User: The target is soluble lytic murein transglycosylase.

Target sequence: MAELEGVIKSQRSSMNIESLRQYNIVRISAIISQYNRTMPGPMKYDIAREIYDASLLHTSLDVHLVCAIITYETNGTWNPELISSEGAMGLMQVMPITGMYIARSMHLNWVTPDEILLNPIHNIRIGARYLAALIDLYGVDGALAARRVGEWRASLWIKGGHRSGTLPEDVQKYMNDILKQYEALKQFKG

Starting binder sequence: MEEMEEFLSEEDKEILKEILKIIEDSSDEFSDEEKVEKILELIKKVDPSDIDNVAAILEFYGNGRRGNKKVVDIIENALLKYYDEIQ

Here is the predicted structure of the unmutated complex.
């Protein structure tokens, strides 16, 4: 595997950018396959492509972090039609109000939450844009906190030097569990 | 803004409208601190099922008004006082 990966990487450095793109999309597809074995292949590819493209558009995003969030938020199912009891929707579990706000900033034509946020491609575009904006402002830790408690409570936590007791314990567990998944996915080789 | 309120009950839509009226009041009738307290009391009336949505709407409203420090400070102070009280 290591020698084969070395040969593949050498060929890509002598090949065009499209070959690198396809390698990364296939790798992300393999991550999805760990969790959702019934997702149709074309859909899996399109989702993987969108995650990769989001990381190119938003340089603060790591594809493994996006995948870790999706894995955690969907309880490992990668179900693009998941709606939580709180109303969070789709792969990135975007709240409808947040989705509408971000969609406006993207000039995406908002129709209904179901039509936009249960479409896995729109969900990733919106969710990745929001995540990237939060990371740019607050770093990865602050972005995860903000996803759970909102920007302004997360900002207070950051200004206080990440003091224990500023955020609820369940929020800290949420953040730690996602970061643990993120590190695990960075080690995934397919 | 009006589109985002569609996610609220009719009662909580009216509370949000009252909050926004206080925020946008350009008269000198109330100090910034008096506005914060009025808004805090209105937030307390929001049904628990809508409070996260109302908070999100106010945060996004403040983000759109980033050039107006008074508006941002009033919203921030009211929300943070609310969260301190329910700890």
């Amino acid at each position: 595997m290591a020698e084969l990966e070395g040969v593949i990487k050498s060929q890509r450095s002598s090949m065009n950018i499209e070959s690198l793109r396809q390698y990364n999309i296939v790798r992300i597809s393999a991550i999805i396959s760990q969790y959702n074995r019934t997702m149709p292949g074309p859909m899996k590819y399109d989702i993987a492509r969108e995650i990769y493209d989001a990381s190119l558009l938003h340089t603060s995003l790591d594809v493994h972090l996006v995948c870790a969030i999706i894995t955690y938020e969907t309880n490992g199912t990668w179900n693009p039609e998941l709606i939580s009891s709180e109303g969070a929707m789709g792969l990135m579990q975007v709240m409808p109000i947040t989705g509408m706000y971000i969609a406006r900033s993207m000039h995406l034509n908002w129709v209904t939450p179901d039509e936009i946020l249960l479409n896995p491609i729109h969900n990733i575009r919106i969710g990745a844009r929001y995540l990237a904006a939060l990371i740019d402002l607050y770093g990865v830790d602050g972005a995860l906190a903000a996803r759970r408690v909102g920007e302004w409570r997360a900002s207070l936590w950051i200004k206080g030097g990440h003091r224990s007791g500023t955020l609820p314990e369940d929020v800290q567990k949420y953040m730690n569990d996602i970061l643990k998944q993120y590190e695990a996915l960075k080690q995934f080789k397919g | 803004m009006e589109e985002m309120e569609e996610f609220l009950s009719e009662e909580d839509k009216e509370i949000l409208k009252e909050i926004l009226k206080i925020i946008e009041d350009s008269s000198d009738e109330f100090s910034d601190e008096e506005k914060v307290e009025k808004i805090l009391e209105l937030i307390k009336k929001v049904d628990p099922s809508d409070i996260d949505n109302v908070a999100a709407i106010l945060e996004f409203y403040g983000n759109g008004r980033r050039g107006n420090k008074k508006v941002v400070d009033i919203i921030e102070n009211a929300l943070l006082k609310y969260y301190d009280e329910i700890q």

Model: Every structure and binding outcome here is predicted rather than measured.

User: Determine whether binding rises after changing the binder's M to L at position 4 and V to F at position 72.

Model: No, predicted binding falls. Originally, M4 in helix 1 rests against target I97, M100 and Y101, and V72 in helix 5 against target W152. The variant has no reliable pose, and neither change can be blamed alone. Both are dropped.

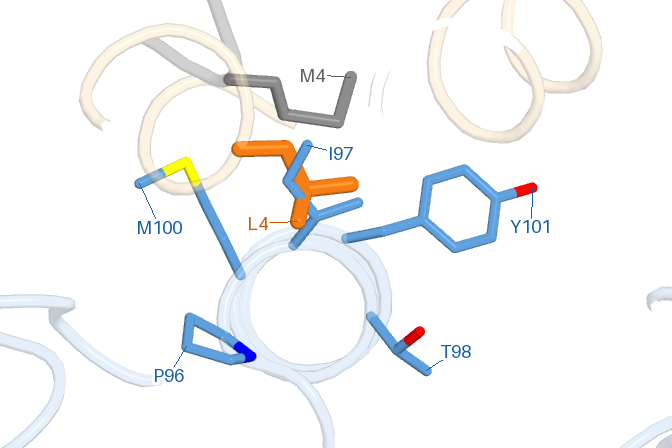
M to L at position 4, overlaid on the earlier pose, with the old side chain gray, the new orange, and target residues including I97, M100 and Y101 blue. Throughout, dashed lines are the polar contacts of just the one model drawn; the text counts only contacts that most of the models share.

User: Does N to A at position 63 weaken or strengthen the grip?

Model: Neither, the predicted grip is essentially unchanged. N63 in helix 4 only grazes target Y101, E151 and W152, and alanine still grazes Y101, so there may be little to lose. N63 stays.

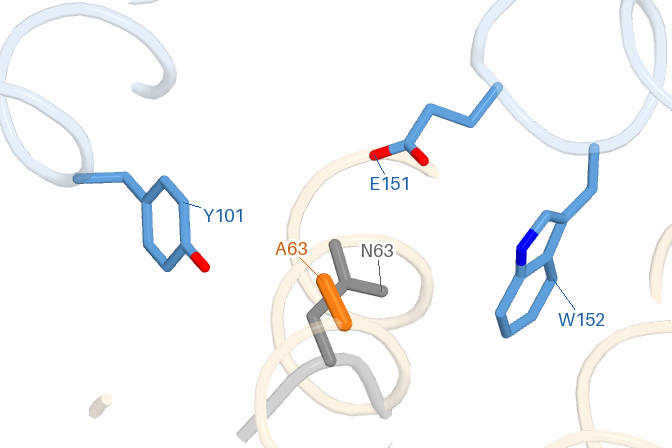
N to A at position 63, with target Y101, E151 and W152.

User: Is A to E at position 56 bad news for binding?

Model: Yes, predicted binding suffers, so A56 stays. This helix 4 alanine lightly touches target I97. A larger, charged group may suit that hydrophobic neighbour poorly, but there is no dependable pose to check.

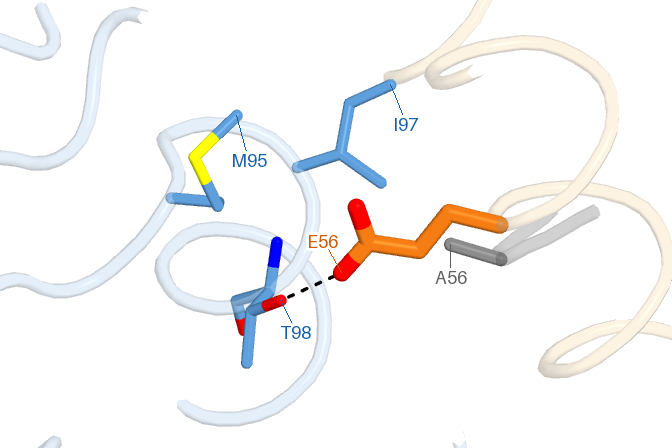
A to E at position 56, with target M95, I97 and T98.

User: How would binding shift with E to L at position 6?

Model: It is predicted to weaken, so E6 stays. This helix 1 glutamate only brushes target M100, and the variant cannot be placed confidently, leaving the loss unexplained.

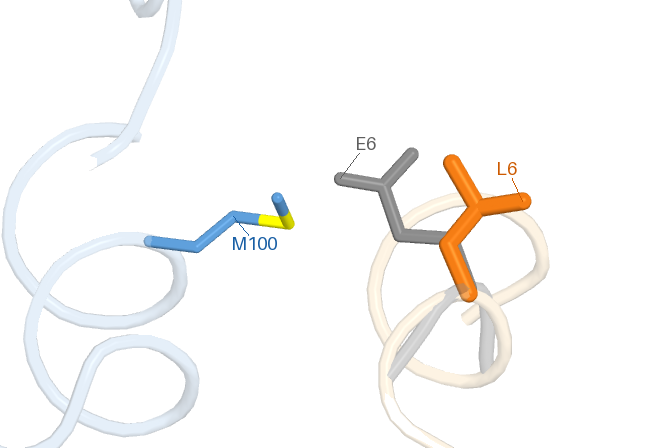
E to L at position 6, with target M100.

User: True or false: against the best design so far, Y to L at position 83 favors binding.

Model: True, as modelled, and it is kept. Both side chains meet target R153 from helix 5, but the pose shifts. Binder D52 gains a hydrogen bond to target W152 and a salt bridge with R153. Binder A55 settles against that tryptophan as V72 and I75 leave it, and binder E59 loses its hydrogen bond to target E151's backbone. The gain may come from this rearrangement.

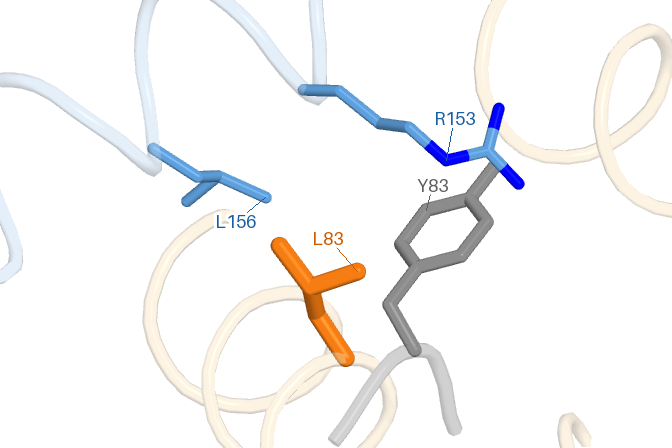
Y to L at position 83, with target R153 and L156.

User: State whether E to M at position 59 is favorable or unfavorable.

Model: Favorable in the prediction, and it is kept. E59 in helix 4 now lies near target E151, another negative charge. Methionine probably relieves that repulsion, while laying its nonpolar side chain against target W152.

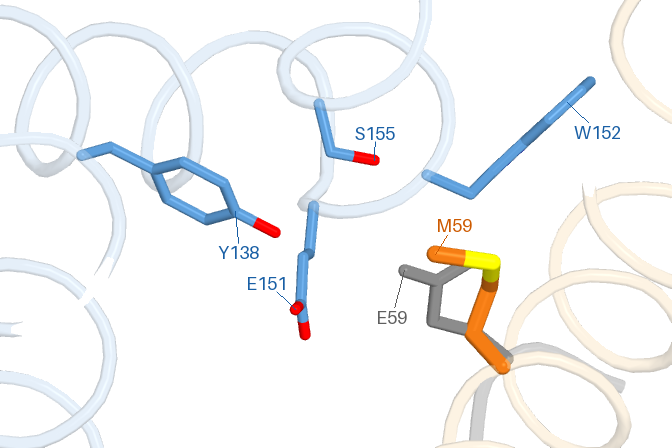
E to M at position 59, with target E151 and W152.

User: Determine whether binding rises after A to E at position 56 plus L to F at position 79.

Model: No, computed binding falls, and both are dropped. Where A56 grazes target I97, E56 hydrogen-bonds to the backbone of target E151 and W152, but approaches E151's negative charge. Either residue at binder position 79 contacts target W152. Repulsion may outweigh the new bonds, though this trial cannot separate the changes.

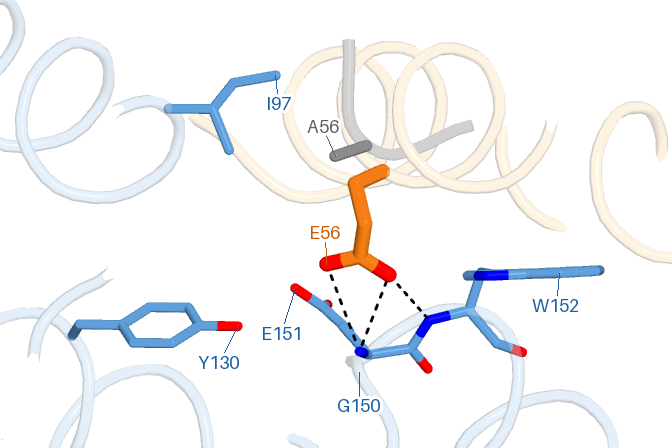
A to E at position 56, with target G150, E151 and W152.

User: Do G to D at position 64 and D to T at position 73 weaken or strengthen the grip?

Model: They strengthen the predicted grip, and both carry forward. G64 in helix 4 has no lasting target contact, whereas aspartate lies against target Y101 and hydrogen-bonds to it. Binder position 73 has no stable contact either way, so D64 is the likelier contributor, though it is not tried alone.

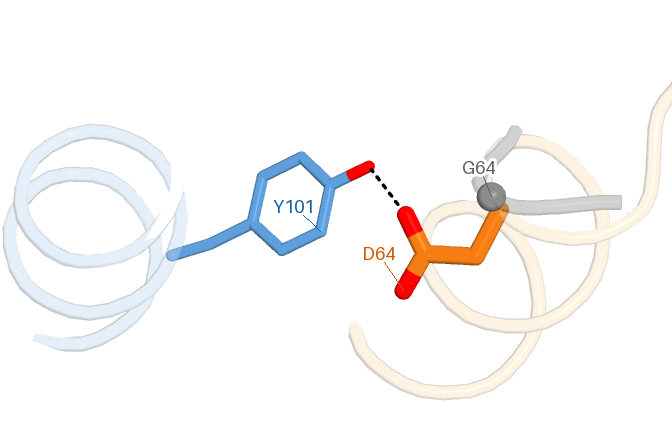
G to D at position 64, with target Y101.

User: Is M to L at position 4, by itself, bad news?

Model: No, good news: predicted binding rises, and L4 is kept. It retains methionine's contacts with target M100 and Y101 but gives up I97. The less flexible leucine may fit more economically. The first trial's loss could therefore reflect binder F72 or the different surrounding design.

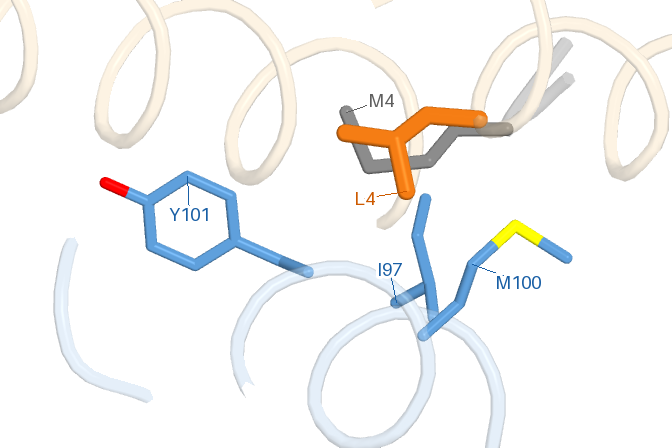
M to L at position 4, with target I97, M100 and Y101.

User: How would binding shift with M to R at position 1 and F to L at position 7?

Model: It is predicted to weaken greatly, so neither is kept. Arginine loses M1's contact with target Y101. Leucine in helix 1 still reaches target P96, I97 and M100, but is smaller than F7. Either change could thin the hydrophobic packing.

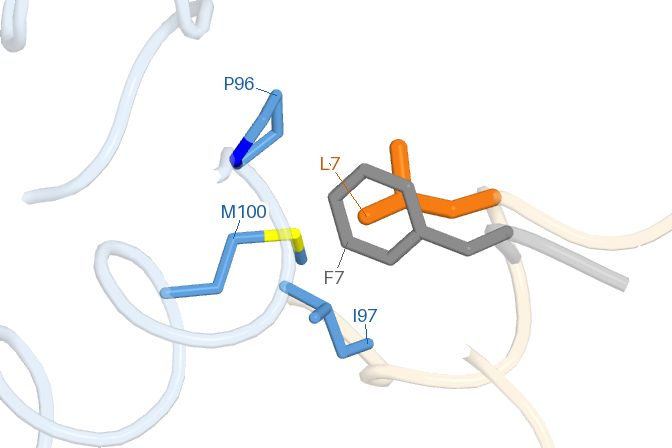
F to L at position 7, with target P96, I97 and M100.

User: True or false: E to L at position 3 with F to I at position 7 favors binding.

Model: False; the pair strongly disfavors predicted binding and is dropped. L3 only skims target M100, which E3 rests against, and I7 loses F7's contact with target P96. Both trials replacing F7 fare badly, suggesting its ring matters, although neither isolates it.

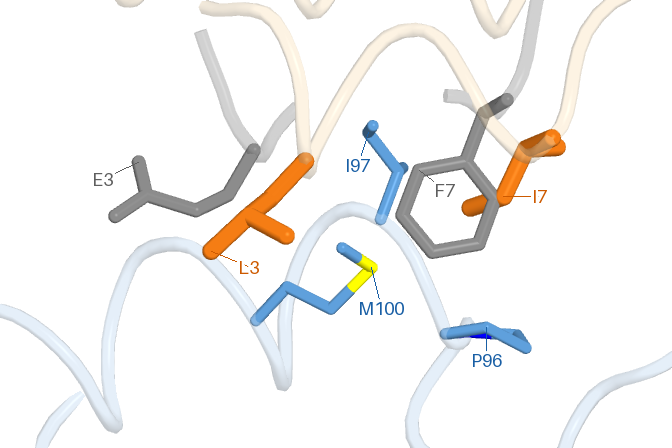
F to I at position 7 and E to L at position 3, with target P96, I97 and M100.

User: State whether L to I at position 4 is favorable or unfavorable.

Model: Very unfavorable, as computed, so L4 stays. Isoleucine loses leucine's hold on target M100 and Y101. Binder D64 also parts from target Y101, and binder N53 from target I97. Branching nearer the backbone may prevent helix 1 from seating as it does with leucine or methionine.

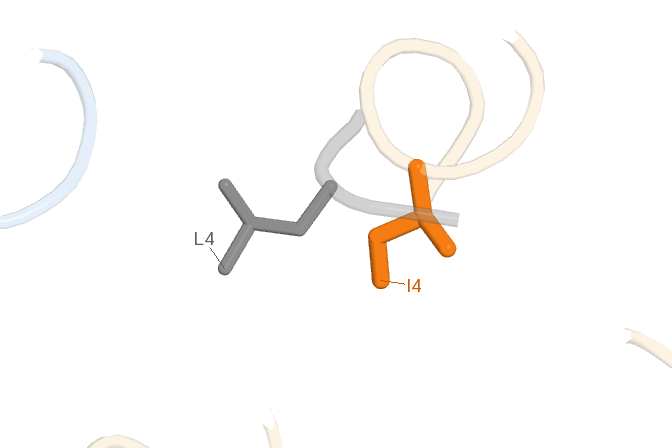
L to I at position 4, with the old binder overlaid on the new pose and no target residue near enough to draw.

User: Determine whether binding rises after V to K at position 72 and L to A at position 80.

Model: Yes, predicted binding rises, and both carry forward. V72 has no persistent target contact by now, while the longer lysine hydrogen-bonds to target Y138. A80 preserves leucine's contact with target L156, and binder E76 gains a hydrogen bond to target S155. These bonds may secure helix 5, but neither change earns separate credit.

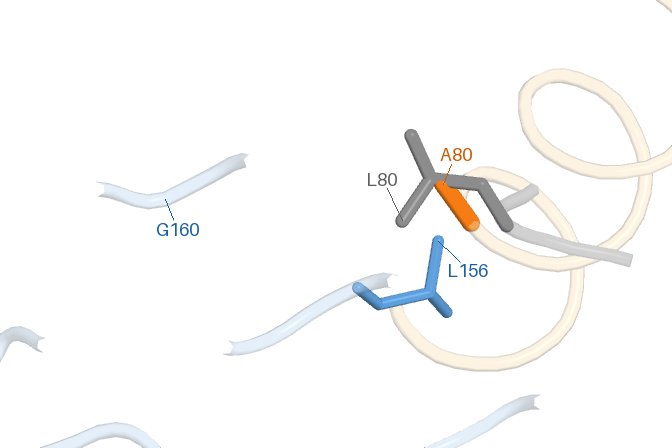
L to A at position 80, with target L156 and G160.

User: Does L to F at position 79 alone weaken or strengthen the grip?

Model: Neither, the modelled grip is about the same, so L79 stays. Both side chains lie against target W152, though with phenylalanine binder L83 loses its contact there. This points toward binder E56 as the problem in the earlier pairing, although the design has since changed.

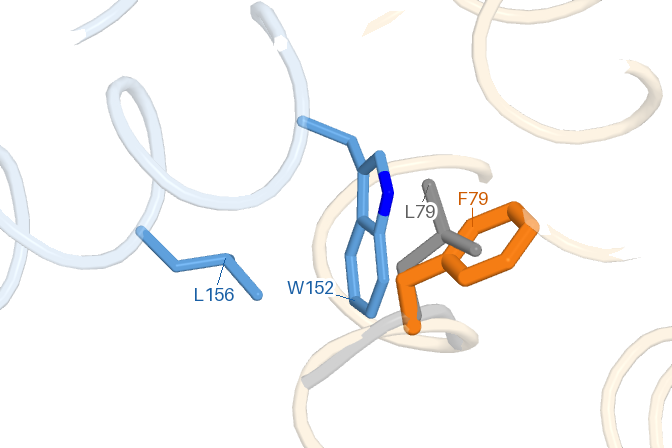
L to F at position 79, with target W152 and L156.

User: Are N to R at position 53 and L to F at position 83 bad news?

Model: Yes, predicted binding suffers badly, and both are dropped. N53 sits against target I97 and L83 against target W152. Bulkier replacements might crowd these spots, but without a trustworthy pose the cause is unclear.

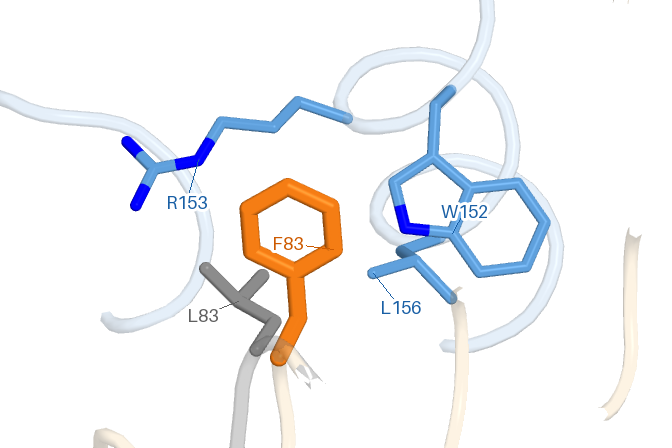
L to F at position 83, with target W152, R153 and L156.

User: How would binding shift with G to A at position 62?

Model: It is not expected to shift. Neither residue engages the target steadily from this helix 4 site, so the added methyl appears to offer nothing. G62 stays.

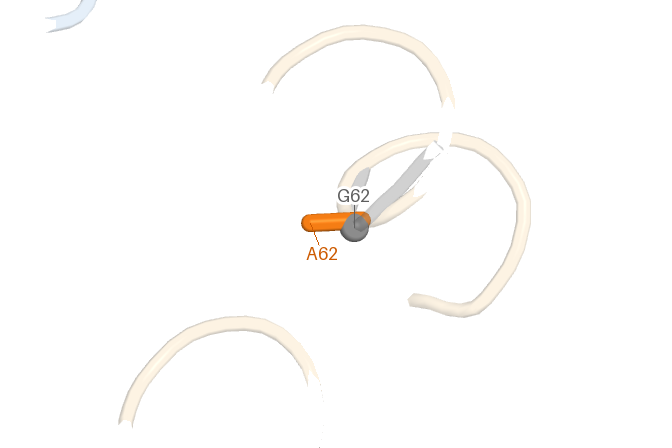
G to A at position 62, with no target residue near enough to draw.

User: True or false: F to V at position 60 favors binding.

Model: False; predicted binding drops sharply, so F60 stays. From helix 4, its ring spans target T98, Y101 and Y130, while valine reaches only Y101 and probably leaves a gap. Binder M1 and L4 also lose contact with target Y101.

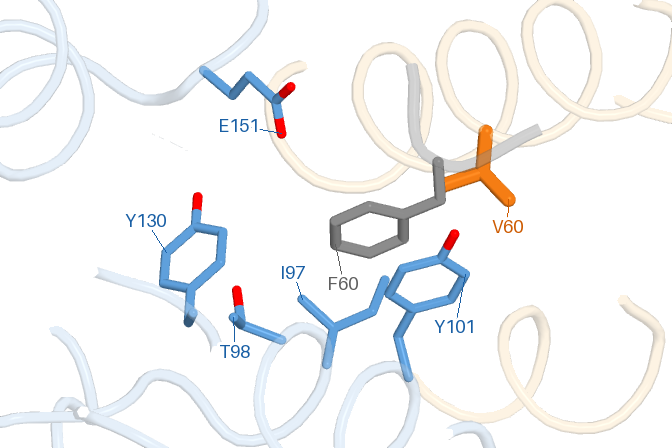
F to V at position 60, with target T98, Y101 and Y130.

User: State whether F to L at position 60 is favorable or unfavorable.

Model: Unfavorable in the prediction, though less so than valine. Leucine keeps the contacts with target T98, Y101 and Y130, yet binder M1 and L4 again lose target Y101. Reach seems to help, and a flat ring may suit the tyrosines better still. F60 stays.

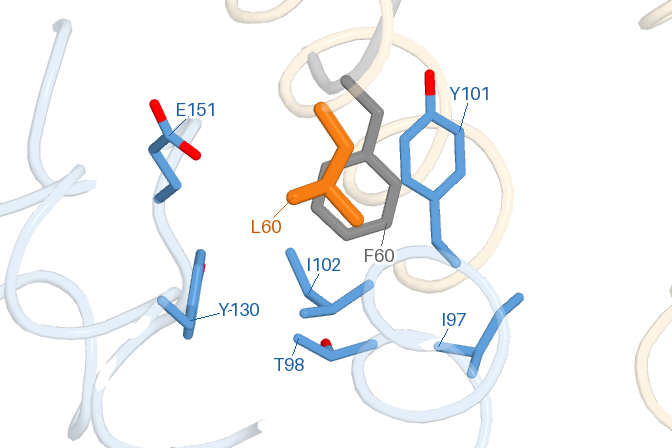
F to L at position 60, with target T98, Y101 and Y130.

User: Which design is best overall?

Model: The one carrying L4, M59, D64, K72, T73, A80 and L83, which has a confidently modelled interface and is predicted to bind far better than the start.

Final sequence: MEELEEFLSEEDKEILKEILKIIEDSSDEFSDEEKVEKILELIKKVDPSDIDNVAAILMFYGNDRRGNKKVKTIIENALAKYLDEIQ

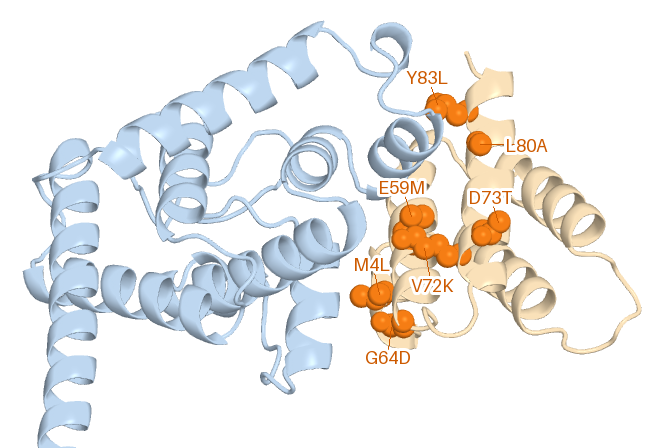
The final complex, with the target pale blue, the binder pale orange and side chains that differ from the start as orange spheres.

User: What does this target want from a binder?

Model: The predictions favor hydrophobic cover on two patches. Around target I97, M100, Y101 and Y130, they prefer leucine at binder position 4 and phenylalanine at 60, and probably at 7. Around target W152 and L156, they favor uncharged M59 and L83 on the binder, alongside small A55 and A80, with leucine or phenylalanine at 79.

Polar partners appear to support both patches: binder D64 with target Y101, binder K72 with target Y138, and binder E3, D52 and E76 in salt bridges with target R104, R153 and K159, respectively.

The predictions disfavor glutamate at binder positions 56 and 59, where it can approach target E151, as well as isoleucine at 4 and smaller aliphatic side chains at 60.